The target was a bacterial SMI1/KNR4 family protein.

Target sequence: MMYKLIEPEVAGSLGEETELDNSVFPPYVKKLHYEFDGWLGDDILESFPCYIVTDCLRKDLENNKFTGISFNDVTVSKSETFLDIYPNRELPKFYWLKVGGESFKDDFFITKENILAISEKVNLVLQKHNFNNADIEDLQD

Starting nanobody, numbered sequentially along the chain: QVQLQESGGGLVQAGGSLRLSCAVSGILFSKSVLYWYRQAPGKQRELVAIIYTRGGTLYADSAKGRFTISRDNTKNTVYLQMDNLKPEDTAVYYCNALFLRSSYWGQGTQVTVSS

All structures and outcomes described here were predicted by computation and judged at the interface, not measured.

The first design combined K31N in CDR1, I50L in CDR2 and L100E in CDR3. In this variant, predicted recognition of the target was poorer. Neither it nor the starting nanobody could be placed reliably on the target, so no contacts explained the difference. The starting sequence was kept.

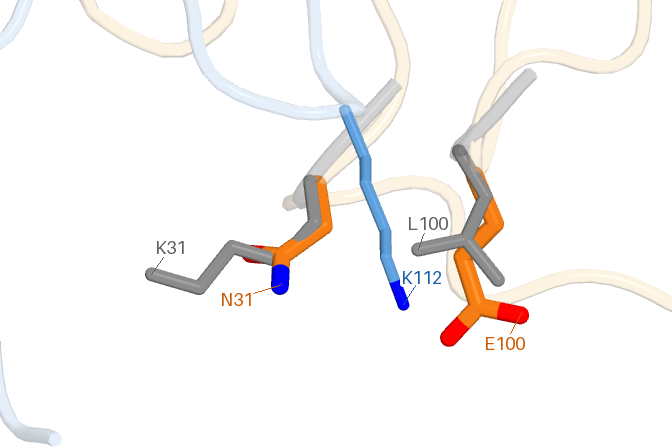
K31N and L100E near target K112, with the old binder laid onto the new pose; in close-ups, old side chains are gray, new ones orange and target residues blue. Throughout, dashed lines are the polar contacts of just the one model drawn; the description keeps to bonds found in a majority of the models.

The next design carried L28I, L58E and L100F, one in each CDR. Together they seemed to enhance predicted affinity greatly, and a credible binding mode emerged. I28 lay against target F48, while E58 touched target Y86 and hydrogen bonded to it. F100 settled among target L14, L20, P27, F48 and P49, a nonpolar patch well suited to an aromatic ring, and formed a backbone-to-backbone hydrogen bond with L14. No single mutation could be credited, and all three were carried forward.

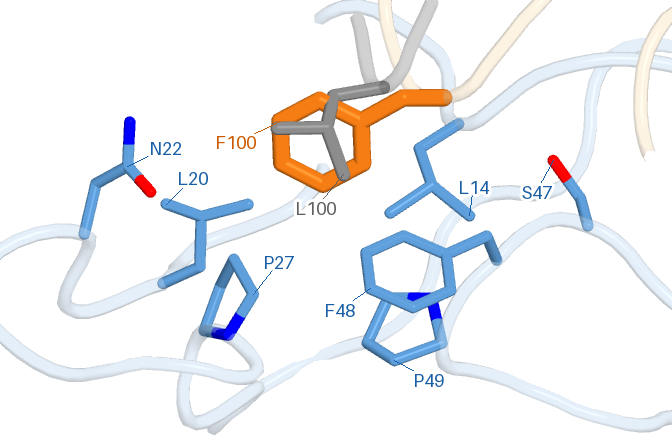
L100F with target L14, L20, P27, F48 and P49.

R54Y was then made alone in CDR2. It probably left the binder holding the target more tightly in the model. The arginine had hydrogen bonded to the backbone of target N132 and A134. The tyrosine bonded to N133 instead and kept the contacts with N133 and A134, perhaps because a flat ring rested well on this loop. Elsewhere, binder Y35 lost its hydrogen bond to target D37, and binder L98 and R101 lost contact with target S13 and L14, respectively, so the contacts did not fully explain the gain. This became the best design so far.

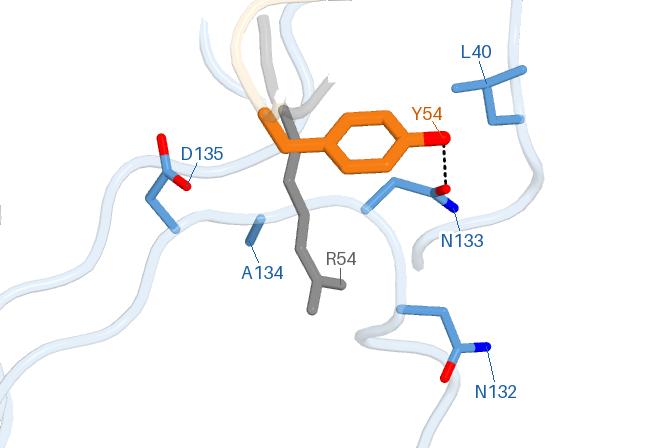
R54Y with target N132, N133, A134 and D135.

When S30N and K31W in CDR1 were examined with F99I in CDR3, the result was a large predicted loss relative to the best design so far. The variant had no dependable placement. S30 had only grazed target E7, but K31 had formed salt bridges with target E7 and E46 and a hydrogen bond to the backbone of N114. Both K31 and F99 had touched target F48. Removing a positive charge beside two glutamates was a plausible cause, though the other mutations may have contributed.

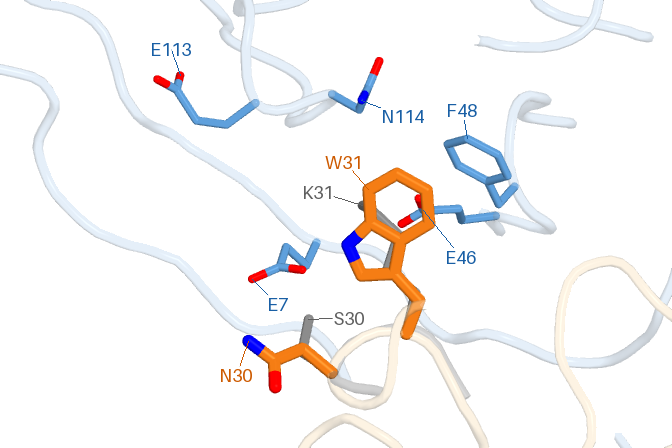
K31W and S30N laid onto the earlier design's pose, with target E7, E46, F48 and N114.

In the variant carrying only T53R, in CDR2, predicted recognition was much poorer. The small threonine had rested against target V10, and with arginine there the model no longer settled on a binding mode. The contacts did not reveal why, and the mutation was set aside.

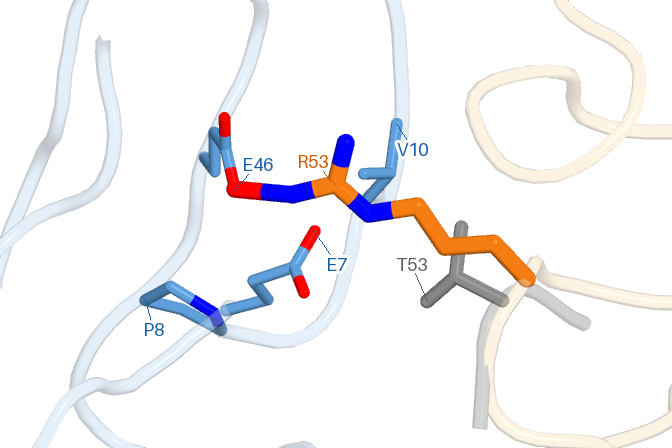
T53R with target E7, P8, V10 and E46.

The following design combined Y35K in CDR1, T53R and Y54V in CDR2, and R101T in CDR3. This set seemed to enhance computed affinity, and the binder shifted on the target. Where Y35 had scarcely reached target D37, K35 formed a salt bridge. R53 kept the V10 contact and added salt bridges to target E7 and E46 and a hydrogen bond to the backbone of P8. V54 touched target N133 and D135, giving up the tyrosine's hydrogen bond. Position 101 exchanged its contacts with target T18 and L20 for one with F48.

The shift also brought framework residues Y37 and L47 against target T81, while binder I28 and K31 left target F48 and K31 lost its bridge to E46. Since T53R alone had fared badly, its value apparently depended on the accompanying mutations, a reminder that a substitution set aside in one background can deserve testing in another. All four were carried forward.

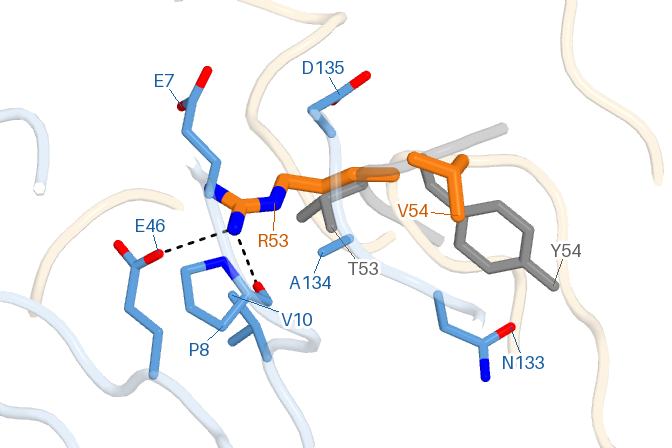
Y54V and T53R with target E7, P8, V10, E46, N133 and D135.

R53L, made alone on this new background, probably left the binder holding the target far less tightly in the model. Leucine touched target E7 but could reproduce neither the arginine's salt bridges nor its hydrogen bond. The binder moved, and although K31 regained target E46 and both I28 and K31 returned to F48, the framework lost T81 and K35 fitted less closely against D37. This suggested that R53 now held the arrangement in place.

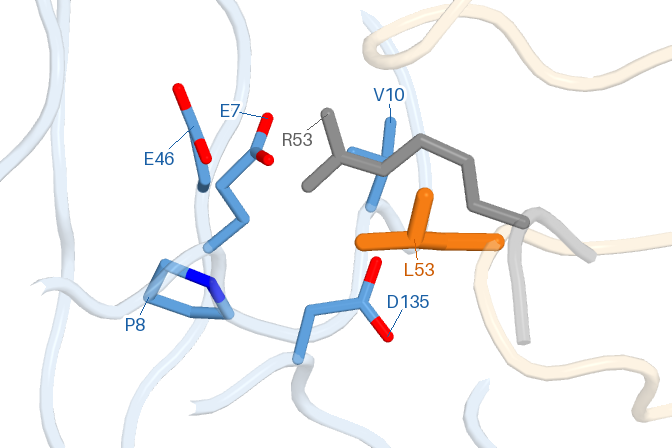
R53L with target E7, P8, V10 and E46.

For I50Y and Y59A in CDR2 together with T101I, the result was a large predicted loss. Y50 still touched target I85, as the isoleucine had, while A59 gave up the tyrosine's faint contact with it. I101 lay against target L14 instead of F48. The binder shifted much as it had with R53L, again losing the framework contacts with target T81. The bulkier ring at 50 may have displaced it, but that mutation was not tested alone.

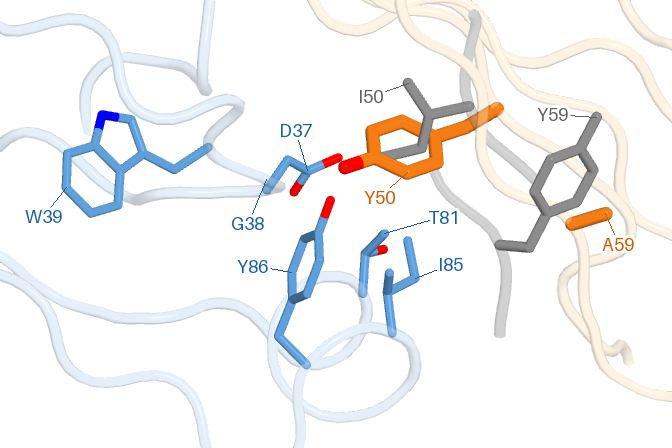
I50Y and Y59A with target D37, T81, I85 and Y86.

In the K35E, R53Y, E58D and F100Y variant, predicted recognition was far poorer, with no trustworthy complex. K35E put a negative charge where lysine had paired with target D37, and R53Y removed the charge facing E7 and E46. E58 had lain along target G38, L40, I85 and Y86, hydrogen bonding to Y86 and the backbone of W39, and a shorter aspartate might not have reached these partners. F100Y added a hydroxyl to the ring beside target F25 and F48. Any of these changes could have contributed.

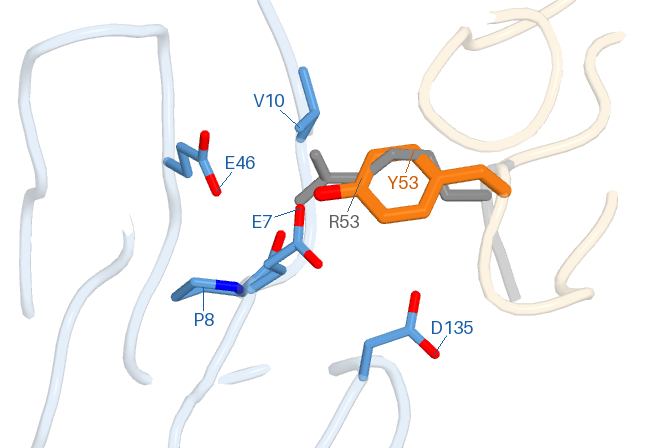
R53Y laid onto the earlier design's pose, with target E7, P8, V10 and E46.

The combination of V54R, E58M and F100Y seemed to diminish predicted affinity sharply. R54 gained a salt bridge to target D135 and a hydrogen bond to the backbone of A134, and Y100 kept the contacts with F25 and F48. M58 occupied much the same place as the glutamate but lost its hydrogen bonds to target W39 and Y86, and binder Y37 sat less closely against target T81. Filling the space at 58 was perhaps not enough without polar partners for those groups.

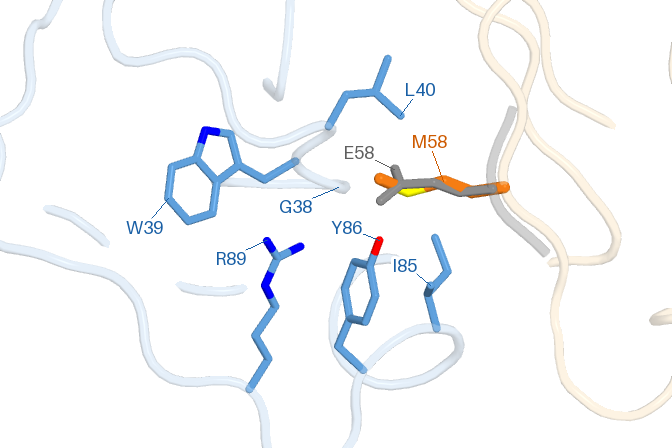
E58M with target G38, W39, L40, I85 and Y86.

K35N, T57V and E58Y probably left the binder much weaker, as modelled, and its position became uncertain. T57, in CDR2, had only brushed target L40. The likelier causes were the other two mutations, which removed the charge paired with target D37 and put a bulky ring where glutamate had bonded to W39 and Y86.

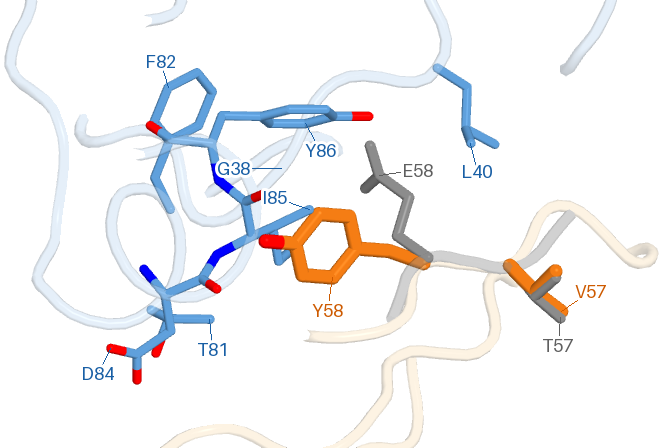
E58Y and T57V laid onto the earlier design's pose, with target G38, L40, I85 and Y86.

Next came V33H in CDR1 with G56D, E58L and Y59I in CDR2, and the result was a steep predicted loss relative to the best design so far. No reliable complex was obtained. V33 had made a nonpolar contact with target V10, which the larger, more polar histidine may have disturbed, and leucine could not supply the side-chain hydrogen bonds of E58. G56 and Y59 had been marginal neighbours of target L40 and I85, respectively.

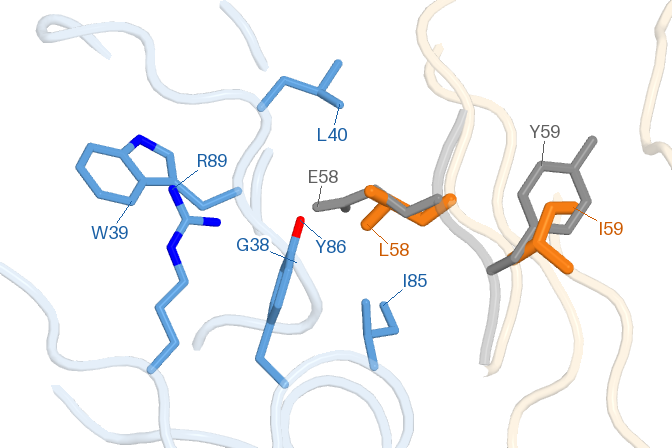
E58L and Y59I laid onto the earlier design's pose, with target G38, W39, L40, I85 and Y86.

In the K31D, R53Y, E58F and T101I variant, predicted recognition was much poorer, again without a well-defined placement. Both K31 and R53 had paired with target E7, so this design removed their positive charges and introduced a negative one that could repel the glutamate. It also replaced the carboxylate at 58 and the threonine beside target F48, leaving the individual effects unresolved.

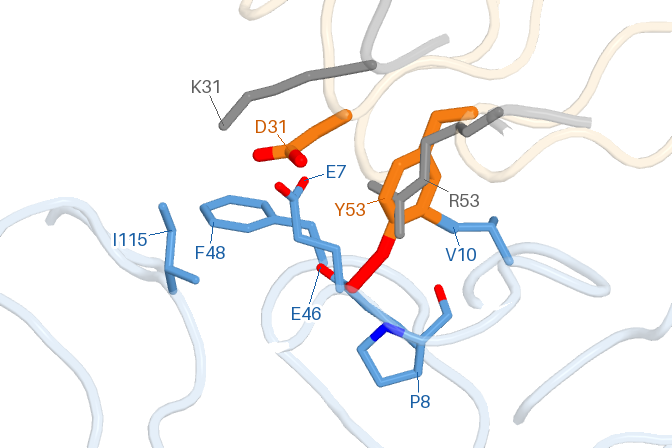
R53Y and K31D with target E7, P8, V10, E46 and F48.

R53M alone seemed to diminish computed affinity greatly. Methionine touched target E7, P8 and A134 but made none of the arginine's polar interactions. As with leucine, the binder shifted, K31 took up target E46, and the framework left T81. A long, flexible side chain was therefore not sufficient, which pointed to the arginine's charged, hydrogen-bonding tip as the important feature.

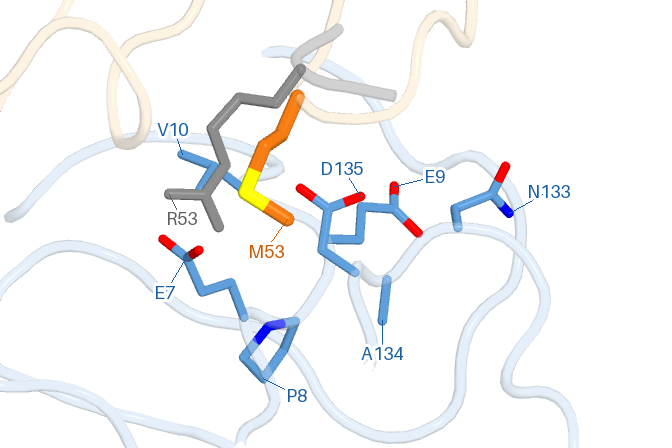
R53M with target E7, P8, V10, A134 and D135.

Y52V and R53Y in CDR2, with L98H in CDR3, probably left the binder holding the target much less tightly in the model. V52 kept the tyrosine's contact with target L40 but lost V10. Y53 lay against target N133, A134 and D135, hydrogen bonding to D135 and abandoning E7 and E46. H98 stayed against target S13 and added a hydrogen bond to D37. The new bonds evidently did not compensate, and in the shifted complex binder Y37 and L47 lost contacts with target T81 and D84, respectively.

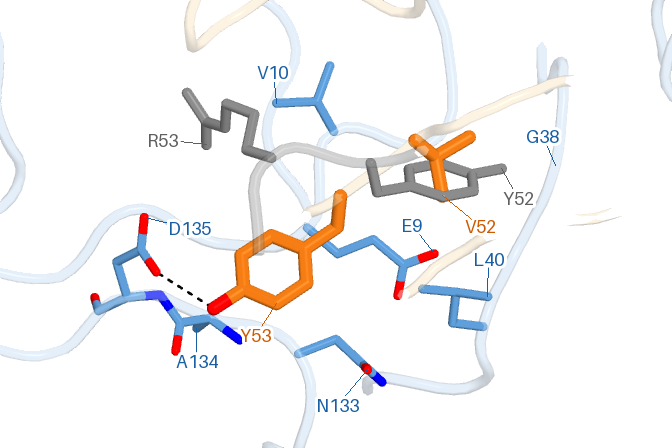
R53Y and Y52V with target V10, L40, N133, A134 and D135.

For K31R, V54R, E58A and F100R, the result was a predicted loss, clear though not large. R31 preserved the salt bridge to target E7, R54 again paired with D135, and R100 stayed against F25 and F48 in place of the ring. A58 touched only target I85, forfeiting the glutamate's hydrogen bonds and its other contacts. The preserved and added salt bridges may have cushioned the loss, but none of the mutations was kept.

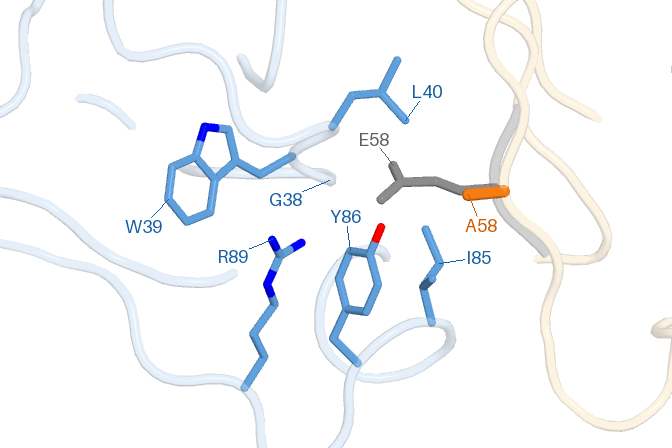
E58A with target G38, W39, L40, I85 and Y86.

In the V54F variant, predicted recognition of the target was essentially intact. The valine had touched target N133 and D135, whereas the ring reached E7, A134 and D135. This position apparently tolerated a larger nonpolar residue without benefiting from it, and valine was retained.

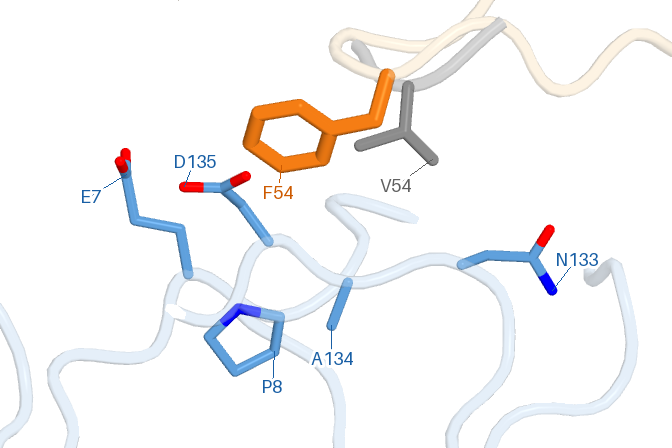
V54F with target E7, N133, A134 and D135.

The best design overall was thus the one formed by adding Y35K, T53R, Y54V and R101T. Relative to the start it carried L28I, Y35K, T53R, R54V, L58E, L100F and R101T, and it was predicted to bind far better, with a confidently modelled interface.

Final sequence: QVQLQESGGGLVQAGGSLRLSCAVSGIIFSKSVLKWYRQAPGKQRELVAIIYRVGGTEYADSAKGRFTISRDNTKNTVYLQMDNLKPEDTAVYYCNALFFTSSYWGQGTQVTVSS

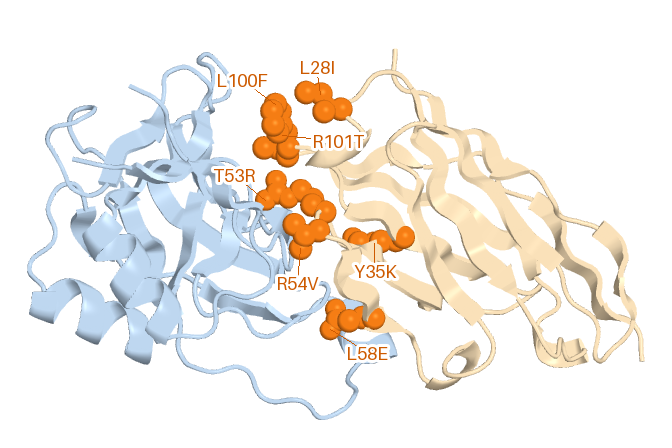
The final complex, with the target pale blue, the binder pale orange and side chains that differ from the start as orange spheres.

For this target, the predictions favored positive side chains facing its acidic residues: binder R53 at target E7 and E46, K31 at E7, and K35 at D37. The evidence was strongest for R53, although it was favored only in the right background. They also favored glutamate at 58, hydrogen bonded to target Y86 and the W39 backbone; every design that replaced it fared worse, though always alongside other mutations.

Around these polar anchors, the favored design had nonpolar or aromatic side chains, with binder V33 and Y52 at target V10, I50 at I85, L98 at S13, and F100 at F25 and F48, joined at F48 by the small T101. Framework Y37 and L47 met the target helix bearing T81, and position 54 accepted valine or phenylalanine. The predictions argued against uncharged replacements for R53 and, less directly, against acidic residues at 31 or 35, giving up the glutamate at 58, and changes that drew the framework away from target T81.